# Mutating a minibinder against an Actinomadura DUF6884 protein

Target, a DUF6884 domain-containing protein from Actinomadura: MATDIYAPAPRWDPWHHIPETERVGRVVVVGCGRSQRDHPAPAGQMYVGCFHKLCRQAADTFRPDVLFILSAKYGLVTPERRIRPYDVRLGGPGSVPPARLARQVKKAGAWHADEVIVLAGRAYVDLARSVWPDATAPLDGARGIGQMQSILTQIRDGRWP

Starting binder, 92 residues: FDFSHLSPAERREERRRILRRIRLLKRRLRRFIRRFRAIIARLQGRIAAGRSSAAENAAMEELIGDLADDIDDMEEQILILQEDEATLRRME

This is the structural model for those sequences.
């Protein structure tokens, strides 16, 4: 039996138990996307759009200690968390409240991360900065998706200053 | 679901086994949800009674928020499990 997805510990904590006494070094946060699978899947497999995939590739270049996906509906999730596809826009009905995001960050042990890098559009950067005011946002200066994709490609290829 | 290494008889038995485990897990999740709701109600009652300090109320509100988040997450897992059940029944 390869994987028993129905045997997780009964502890109700989607964050995989990062110890609160340890400081998390580098956190990278990647935004979600509209293009999604049509069935439940781990968050790392749910988002299938080109922009999201490029964000994931760029994120790996930073060698994060922890990678999170910031979901408009679910808030901060690990790639391993099973979620359902959704049609929720950030800031619209059903969108994760900032207070819930703050609780998620505390539970994940990431409140005092040494460095937070957010690879996402402006609305997601603004949300992330509600809990990490000093987060680095490499895409923040882009005027549109084309420039964002150019910056992400530079990061992936190791050419970003 | 990967049944590629199983005979038809083995697939039927494995499907039944998984459906039983899903049912048990949903029952456990519903029990936790009821327990967390009861705790939230008690904490809300303590705050409303007006006999606790501002600091005590703030700590209770933080715990209420955490428990409510956990309930939402457990309800979502129940919905995912129900989709798994539907998928398994279509494989019959």
């Amino acid at each position: 039996m390869a994987t028993d997805i129905y045997a997780p510990a009964p502890r109700w904590d989607p964050w995989h138990h990062i110890p609160e006494t340890e400081r998390v070094g580098r956190v990278v946060v990647v935004g979600c996307g509209r293009s999604q699978r049509d069935h439940p899947a781990p968050a790392g497999q749910m988002y299938v759009g080109c922009f999201h995939k490029l964000c994931r590739q760029a994120a790996d270049t930073f060698r994060p200690d922890v990678l999170f996906i910031l979901s408009a509906k679910y808030g901060l999730v690990t790639p391993e968390r099973r979620i359902r596809p959704y049609d929720v826009r950030l800031g619209g009905p059903g969108s994760v409240p900032p207070a819930r995001l703050a609780r998620q960050v505390k539970k994940a042990g990431a409140w005092h991360a040494d460095e937070v890098i957010v690879l996402a559009g402006r609305a997601y950067v603004d949300l992330a900065r509600s809990v990490w005011p000093d987060a680095t946002a490499p895409l923040d200066g882009a005027r549109g998706i084309g420039q964002m994709q150019s910056i992400l490609t530079q990061i992936r290829d190791g050419r970003w200053p | 679901f990967d049944f590629s290494h199983l005979s038809p008889a083995e697939r039927r038995e494995e499907r039944r086994r998984i459906l039983r485990r899903i049912r048990l897990l949903k029952r456990r999740l519903r029990r936790f949800i009821r327990r967390f709701r009861a705790i939230i109600a008690r904490l809300q009652g303590r705050i409303a009674a007006g006999r606790s300090s501002a600091a005590e109320n703030a700590a209770m509100e933080e715990l209420i928020g955490d428990l409510a988040d956990d309930i939402d997450d457990m309800e979502e897992q129940i919905l995912i499990l129900q989709e798994d059940e539907a998928t398994l029944r279509r494989m019959e």

The site combined a basic surface (target R81, R82, R84, R100, R103 and K107) with aromatic and proline residues near the target's N-terminus (Y6, W12, P14 and W15). The binder's acidic helix 2 faced the basic surface, while helix 1 lay against the N-terminal stretch.

All structures and effects on binding here were computed, not measured. Each step mutated the baseline, the best binder so far, and only a predicted improvement replaced it.

## Helix 1 and the first half of helix 2

Step 1's variant, R21A, L29R and E62Y, was predicted to bind on par with the baseline. In helix 1, A21 gave up a salt bridge with target D4 and packed on target T3, while R29 left target W12 and only grazed target P8. In helix 2, Y62 traded a salt bridge with target K106 for packing on target R103. The pose shifted, and gains may have offset losses.

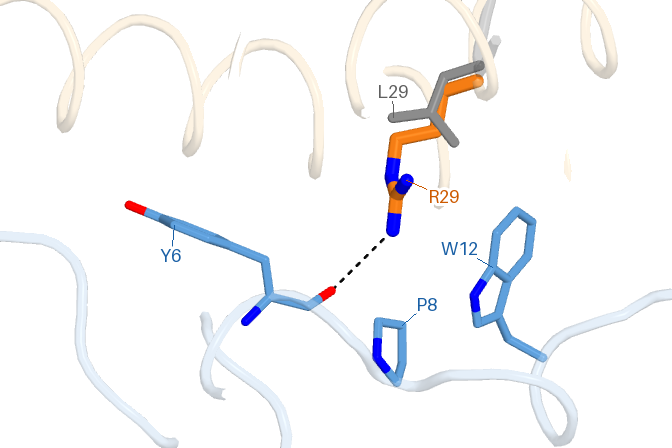
L29R near target Y6, P8 and W12, with the old side chain gray, the new one orange and target residues blue. These views use one predicted model apiece and draw its polar contacts as dashes; some don't hold up in repeat predictions, and the text doesn't count them.

Per the model, step 2's F36Y, G65A and D66S probably enhanced recognition of the target. In helix 1, Y36 brushed target P14, where phenylalanine had held no steady contact. A65 packed on target R103, which glycine had hardly reached, and S66 replaced packing on target K107 with hydrogen bonds, including a backbone one. Small side chains plausibly suited this close approach, though no mutation could be credited alone. All three entered the baseline.

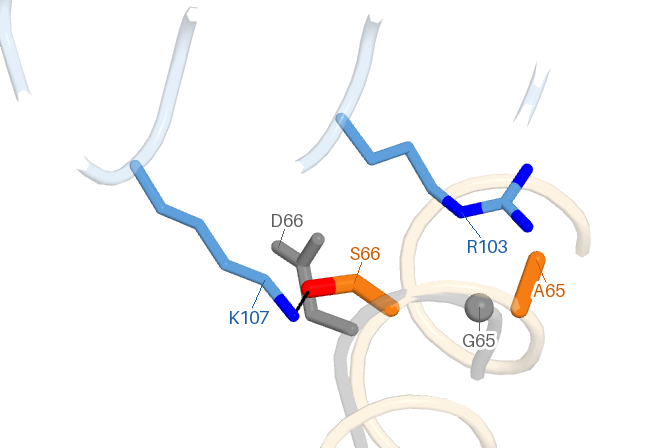
D66S and G65A beside target R103 and K107.

## Helix 2 along the basic surface

In step 3, the computed effect of Q77D on binding was neutral. Q77 had hydrogen-bonded to the backbone of target R82. The shorter aspartate made no steady contact and the pose shifted, suggesting that this bond was dispensable.

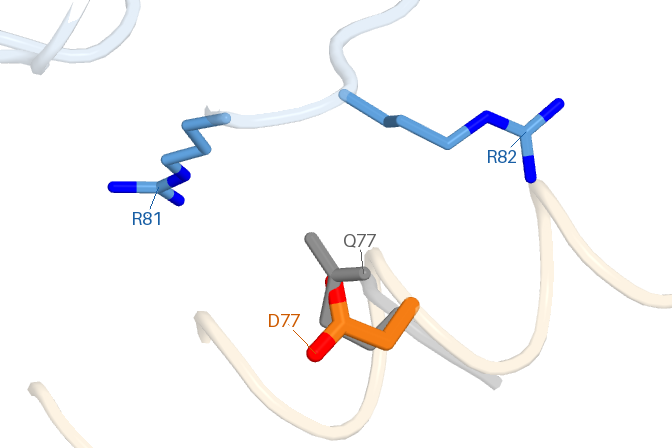
Q77D near target R81 and R82.

With step 4's S66E, D73E and L79E in place, predicted binding was weaker than the baseline's. E66 lost the hydrogen bonds to target K107 and only skimmed target R103. E73 kept a salt bridge with target R81 but lost the one with target R100, while E79 still packed on target R84. Extra negative charge was apparently not enough, even on this basic surface.

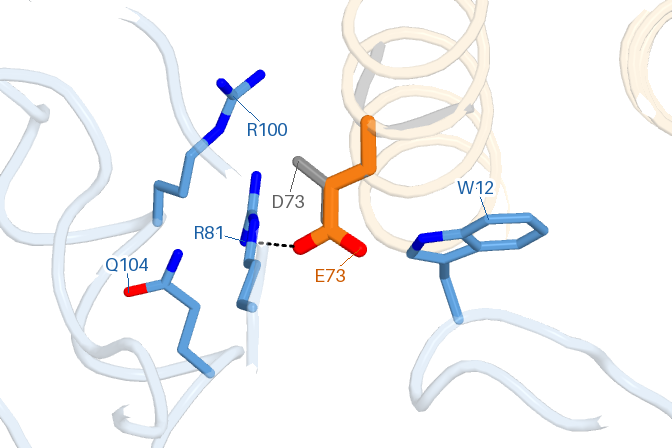
D73E among target W12, R81, R100 and Q104.

Modelled binding under step 5's L29F, D73I and I80Q was severely impaired. F29 packed on target W15, as leucine had in the baseline. I73 exchanged salt bridges with target R81 and R100 for packing on target W12 and R81. Q80 retained isoleucine's packing on target P40, R82, I83 and R84 and added a hydrogen bond to that R82's backbone. Burying a polar amide there may have been costly, but the mutations were not separated.

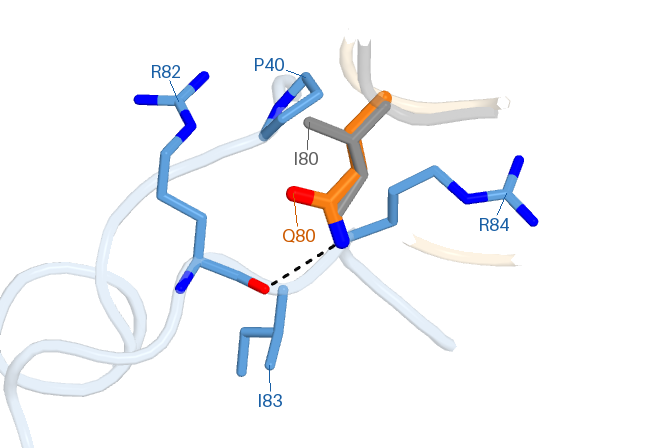
I80Q against target P40, R82, I83 and R84.

Step 6 tried I80K alone, and the predicted verdict was strongly destabilizing for binding. The model could no longer place the binder with confidence, so the new contacts were unknown. Lysine presumably fitted poorly because it brought positive charge to a nonpolar contact flanked by target R82 and R84.

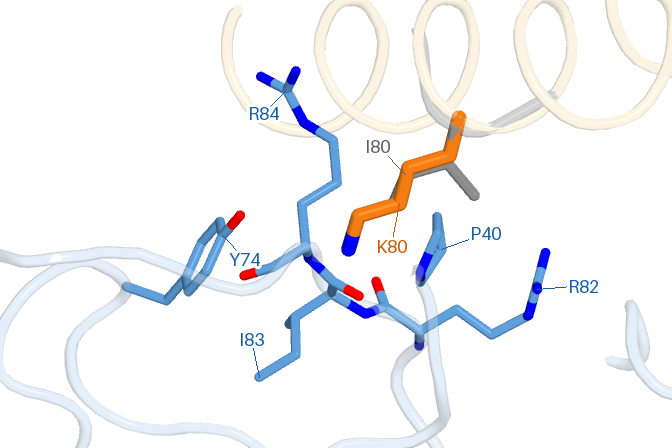
I80K, laid onto the earlier design's pose, with target P40, Y74, R82, I83 and R84.

Step 7's D70W variant was expected to bind more weakly than the baseline. Tryptophan packed on target R11, W12 and K107, but the salt bridge with that lysine disappeared, as did binder S66's hydrogen bonds to it. The added bulk seemingly could not repay the loss of an acidic partner for the lysine.

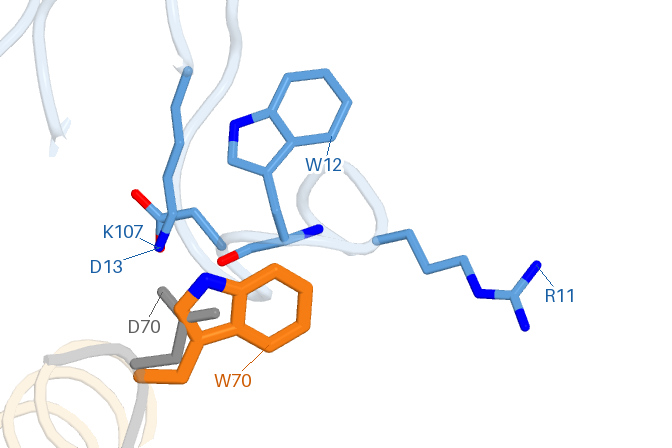
D70W among target R11, W12, D13 and K107.

## The flanks of the interface

According to the model, step 8's F32Y, D70E and D72L probably left recognition intact. In helix 1, Y32 lost packing on target W15 and scarcely reached target P10. E70 kept the salt bridge with target K107, while L72 packed on target R100 instead of pairing with its charge. Binder S66 again lost its hydrogen bonds, so their loss alone was unlikely to explain steps 4 and 7.

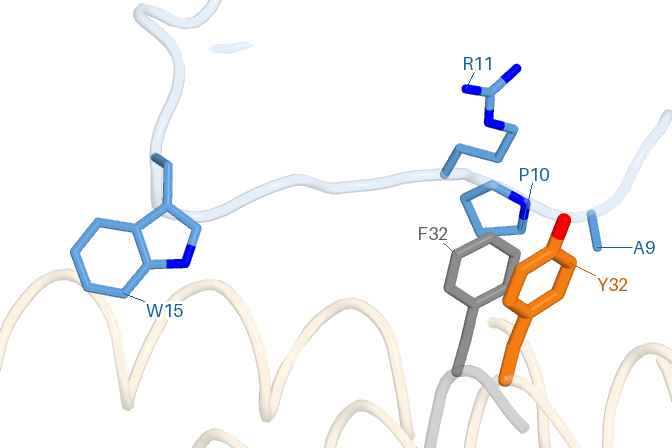
F32Y near target A9, P10, R11 and W15.

The predicted effect of step 9's A65Q, judged against the baseline, was neutral. Glutamine packed on target R103 as alanine had, and binder E62 gained a salt bridge with target K106. Position 65 apparently had room for a longer side chain but no need of it.

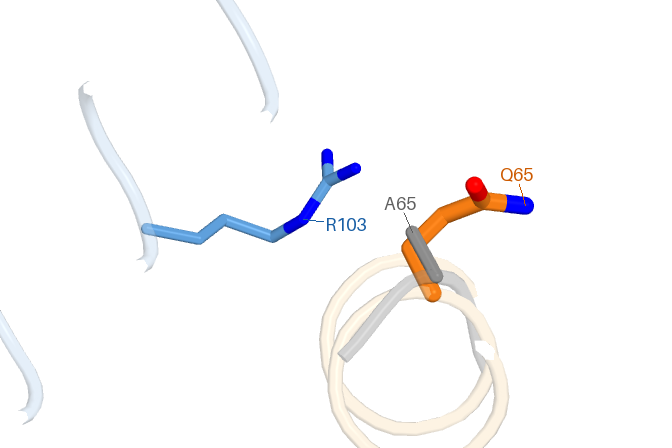
A65Q beside target R103.

## The far end of helix 2

With I80E in place in step 10, computed binding was far weaker than the baseline's. Glutamate packed only on target R82, losing target P40, I83 and R84. The pose shifted, and binder Q77 lost its hydrogen bond to the target backbone. Since both charges had fared badly here, the position seemed to need nonpolar packing despite the surrounding arginines.

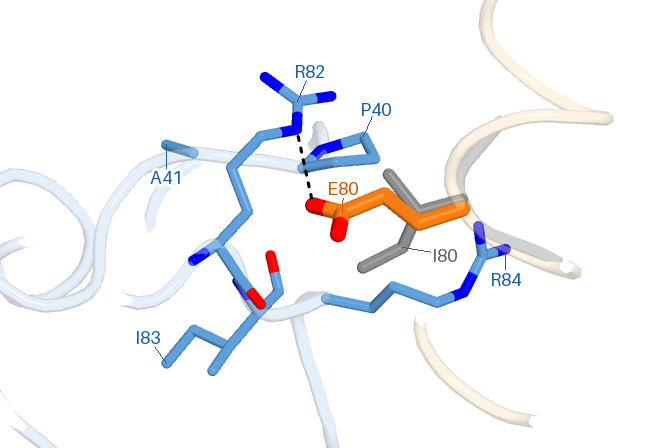
I80E with target P40, A41, R82, I83 and R84.

Predicted binding under step 11's Q82R was preserved. Neither side chain at binder position 82 held a steady target contact, which probably explained the indifference.

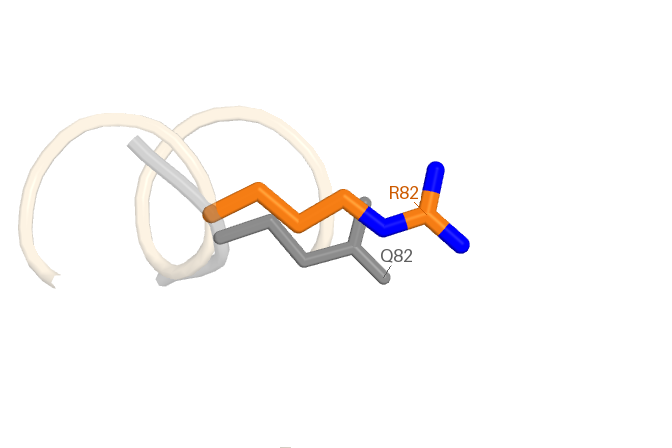
Q82R, with no target residue close enough to be drawn.

For step 12's I80V, the model's verdict was stabilizing for binding. Valine kept the packing on target R82, I83 and R84 but no longer reached target P40. The contacts alone did not explain the gain, though a smaller side chain, still branched and nonpolar, may have fitted more comfortably. I80V joined the baseline.

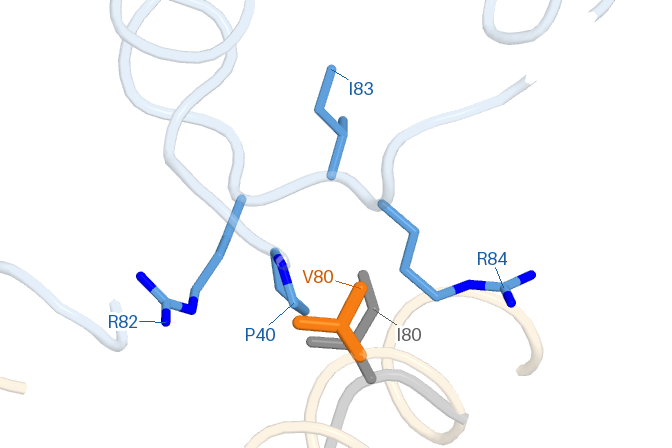
I80V beside target P40, R82, I83 and R84.

## Near target R103 and the tryptophan loop

Step 13's E62Y variant was predicted to bind on par with the baseline. E62 had no steady contact in this baseline, whereas tyrosine packed on target R103, as in step 1. That peripheral contact seemed to add little.

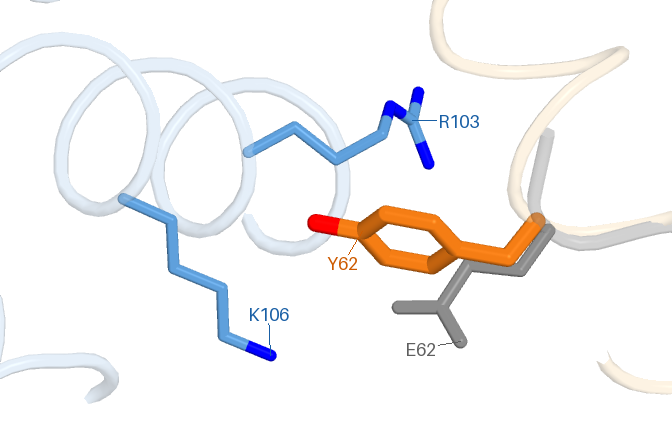
E62Y near target R103 and K106.

Per the model, step 14's D72E, D73L and M74L probably left recognition intact. E72 maintained the salt bridge with target R100. L73 gave up salt bridges with target R81 and R100 to pack on target W12, P14 and R81. L74 packed on target P14 and W15, where methionine had held no steady contact. Nonpolar packing may have compensated for the lost charge pairs, which also cautioned against blaming position 73 alone in steps 4 and 5.

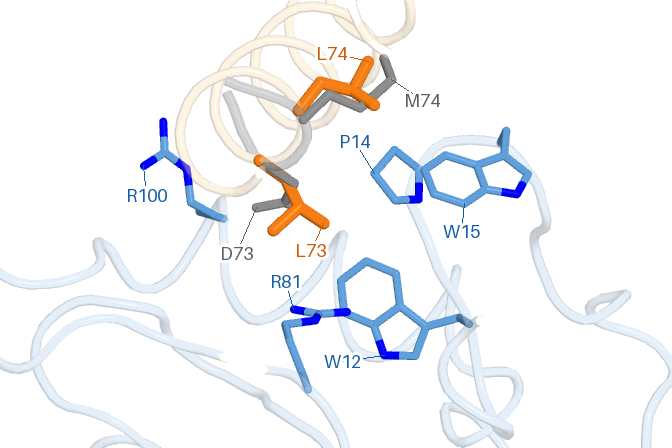
D73L and M74L with target W12, P14, W15, R81 and R100.

In step 15, the modelled effect of R28W was neutral. This helix 1 position went from grazing target A9 to grazing target W12. Binder L29 and F32 gained packing on target W12 and P14 respectively, without evident benefit.

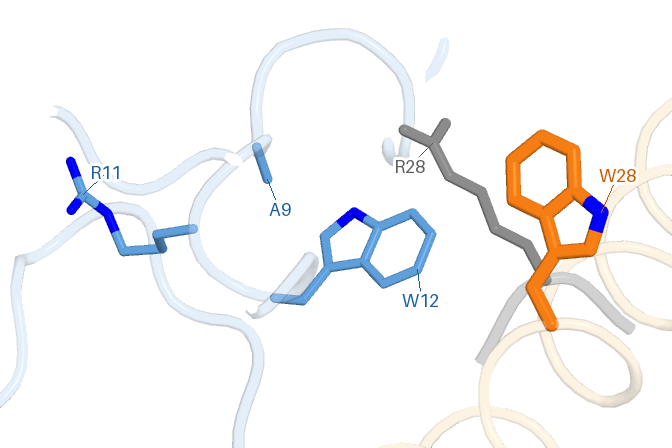
R28W near target A9, R11 and W12.

## The interface as a whole

The best design carried F36Y, G65A, D66S and I80V. Its interface was confidently modelled, and it was predicted to bind better than the start.

Final binder: FDFSHLSPAERREERRRILRRIRLLKRRLRRFIRRYRAIIARLQGRIAAGRSSAAENAAMEELIASLADDIDDMEEQILVLQEDEATLRRME

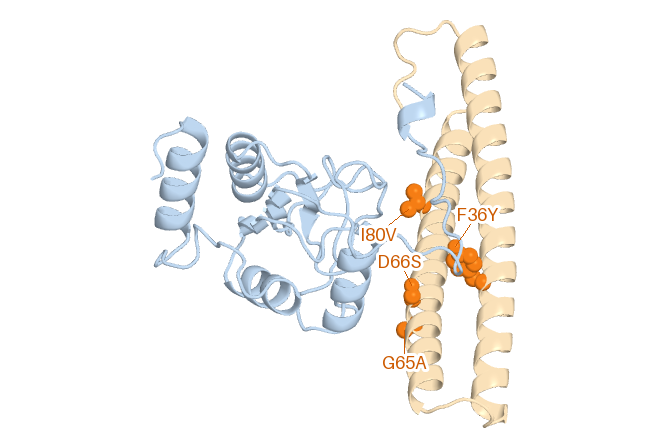
The final complex, with the target pale blue, the binder pale orange and side chains that differ from the start as orange spheres.

Above all, the predictions favored a compact, branched nonpolar side chain at binder position 80, valine over isoleucine, against target R82, I83 and R84. They also favored Y36, A65 and S66 as a set, facing target P14, R103 and K107. Binder position 70 appeared to want an acid, aspartate or glutamate, for target K107.

Binder D69, E76, E83 and D84 paired with target arginines, and binder I22, L25 and L81 packed on target Y6, though none was tested by mutation. Binder D72 and D73 also formed salt bridges, but each could become leucine within a neutral combination. Positions 28, 62, 65, 77 and 82 tolerated the single substitutions tried.

The predictions argued against either charge at binder position 80, probably against a polar amide there too, and against tryptophan at 70 or adding acids merely because the target surface was basic.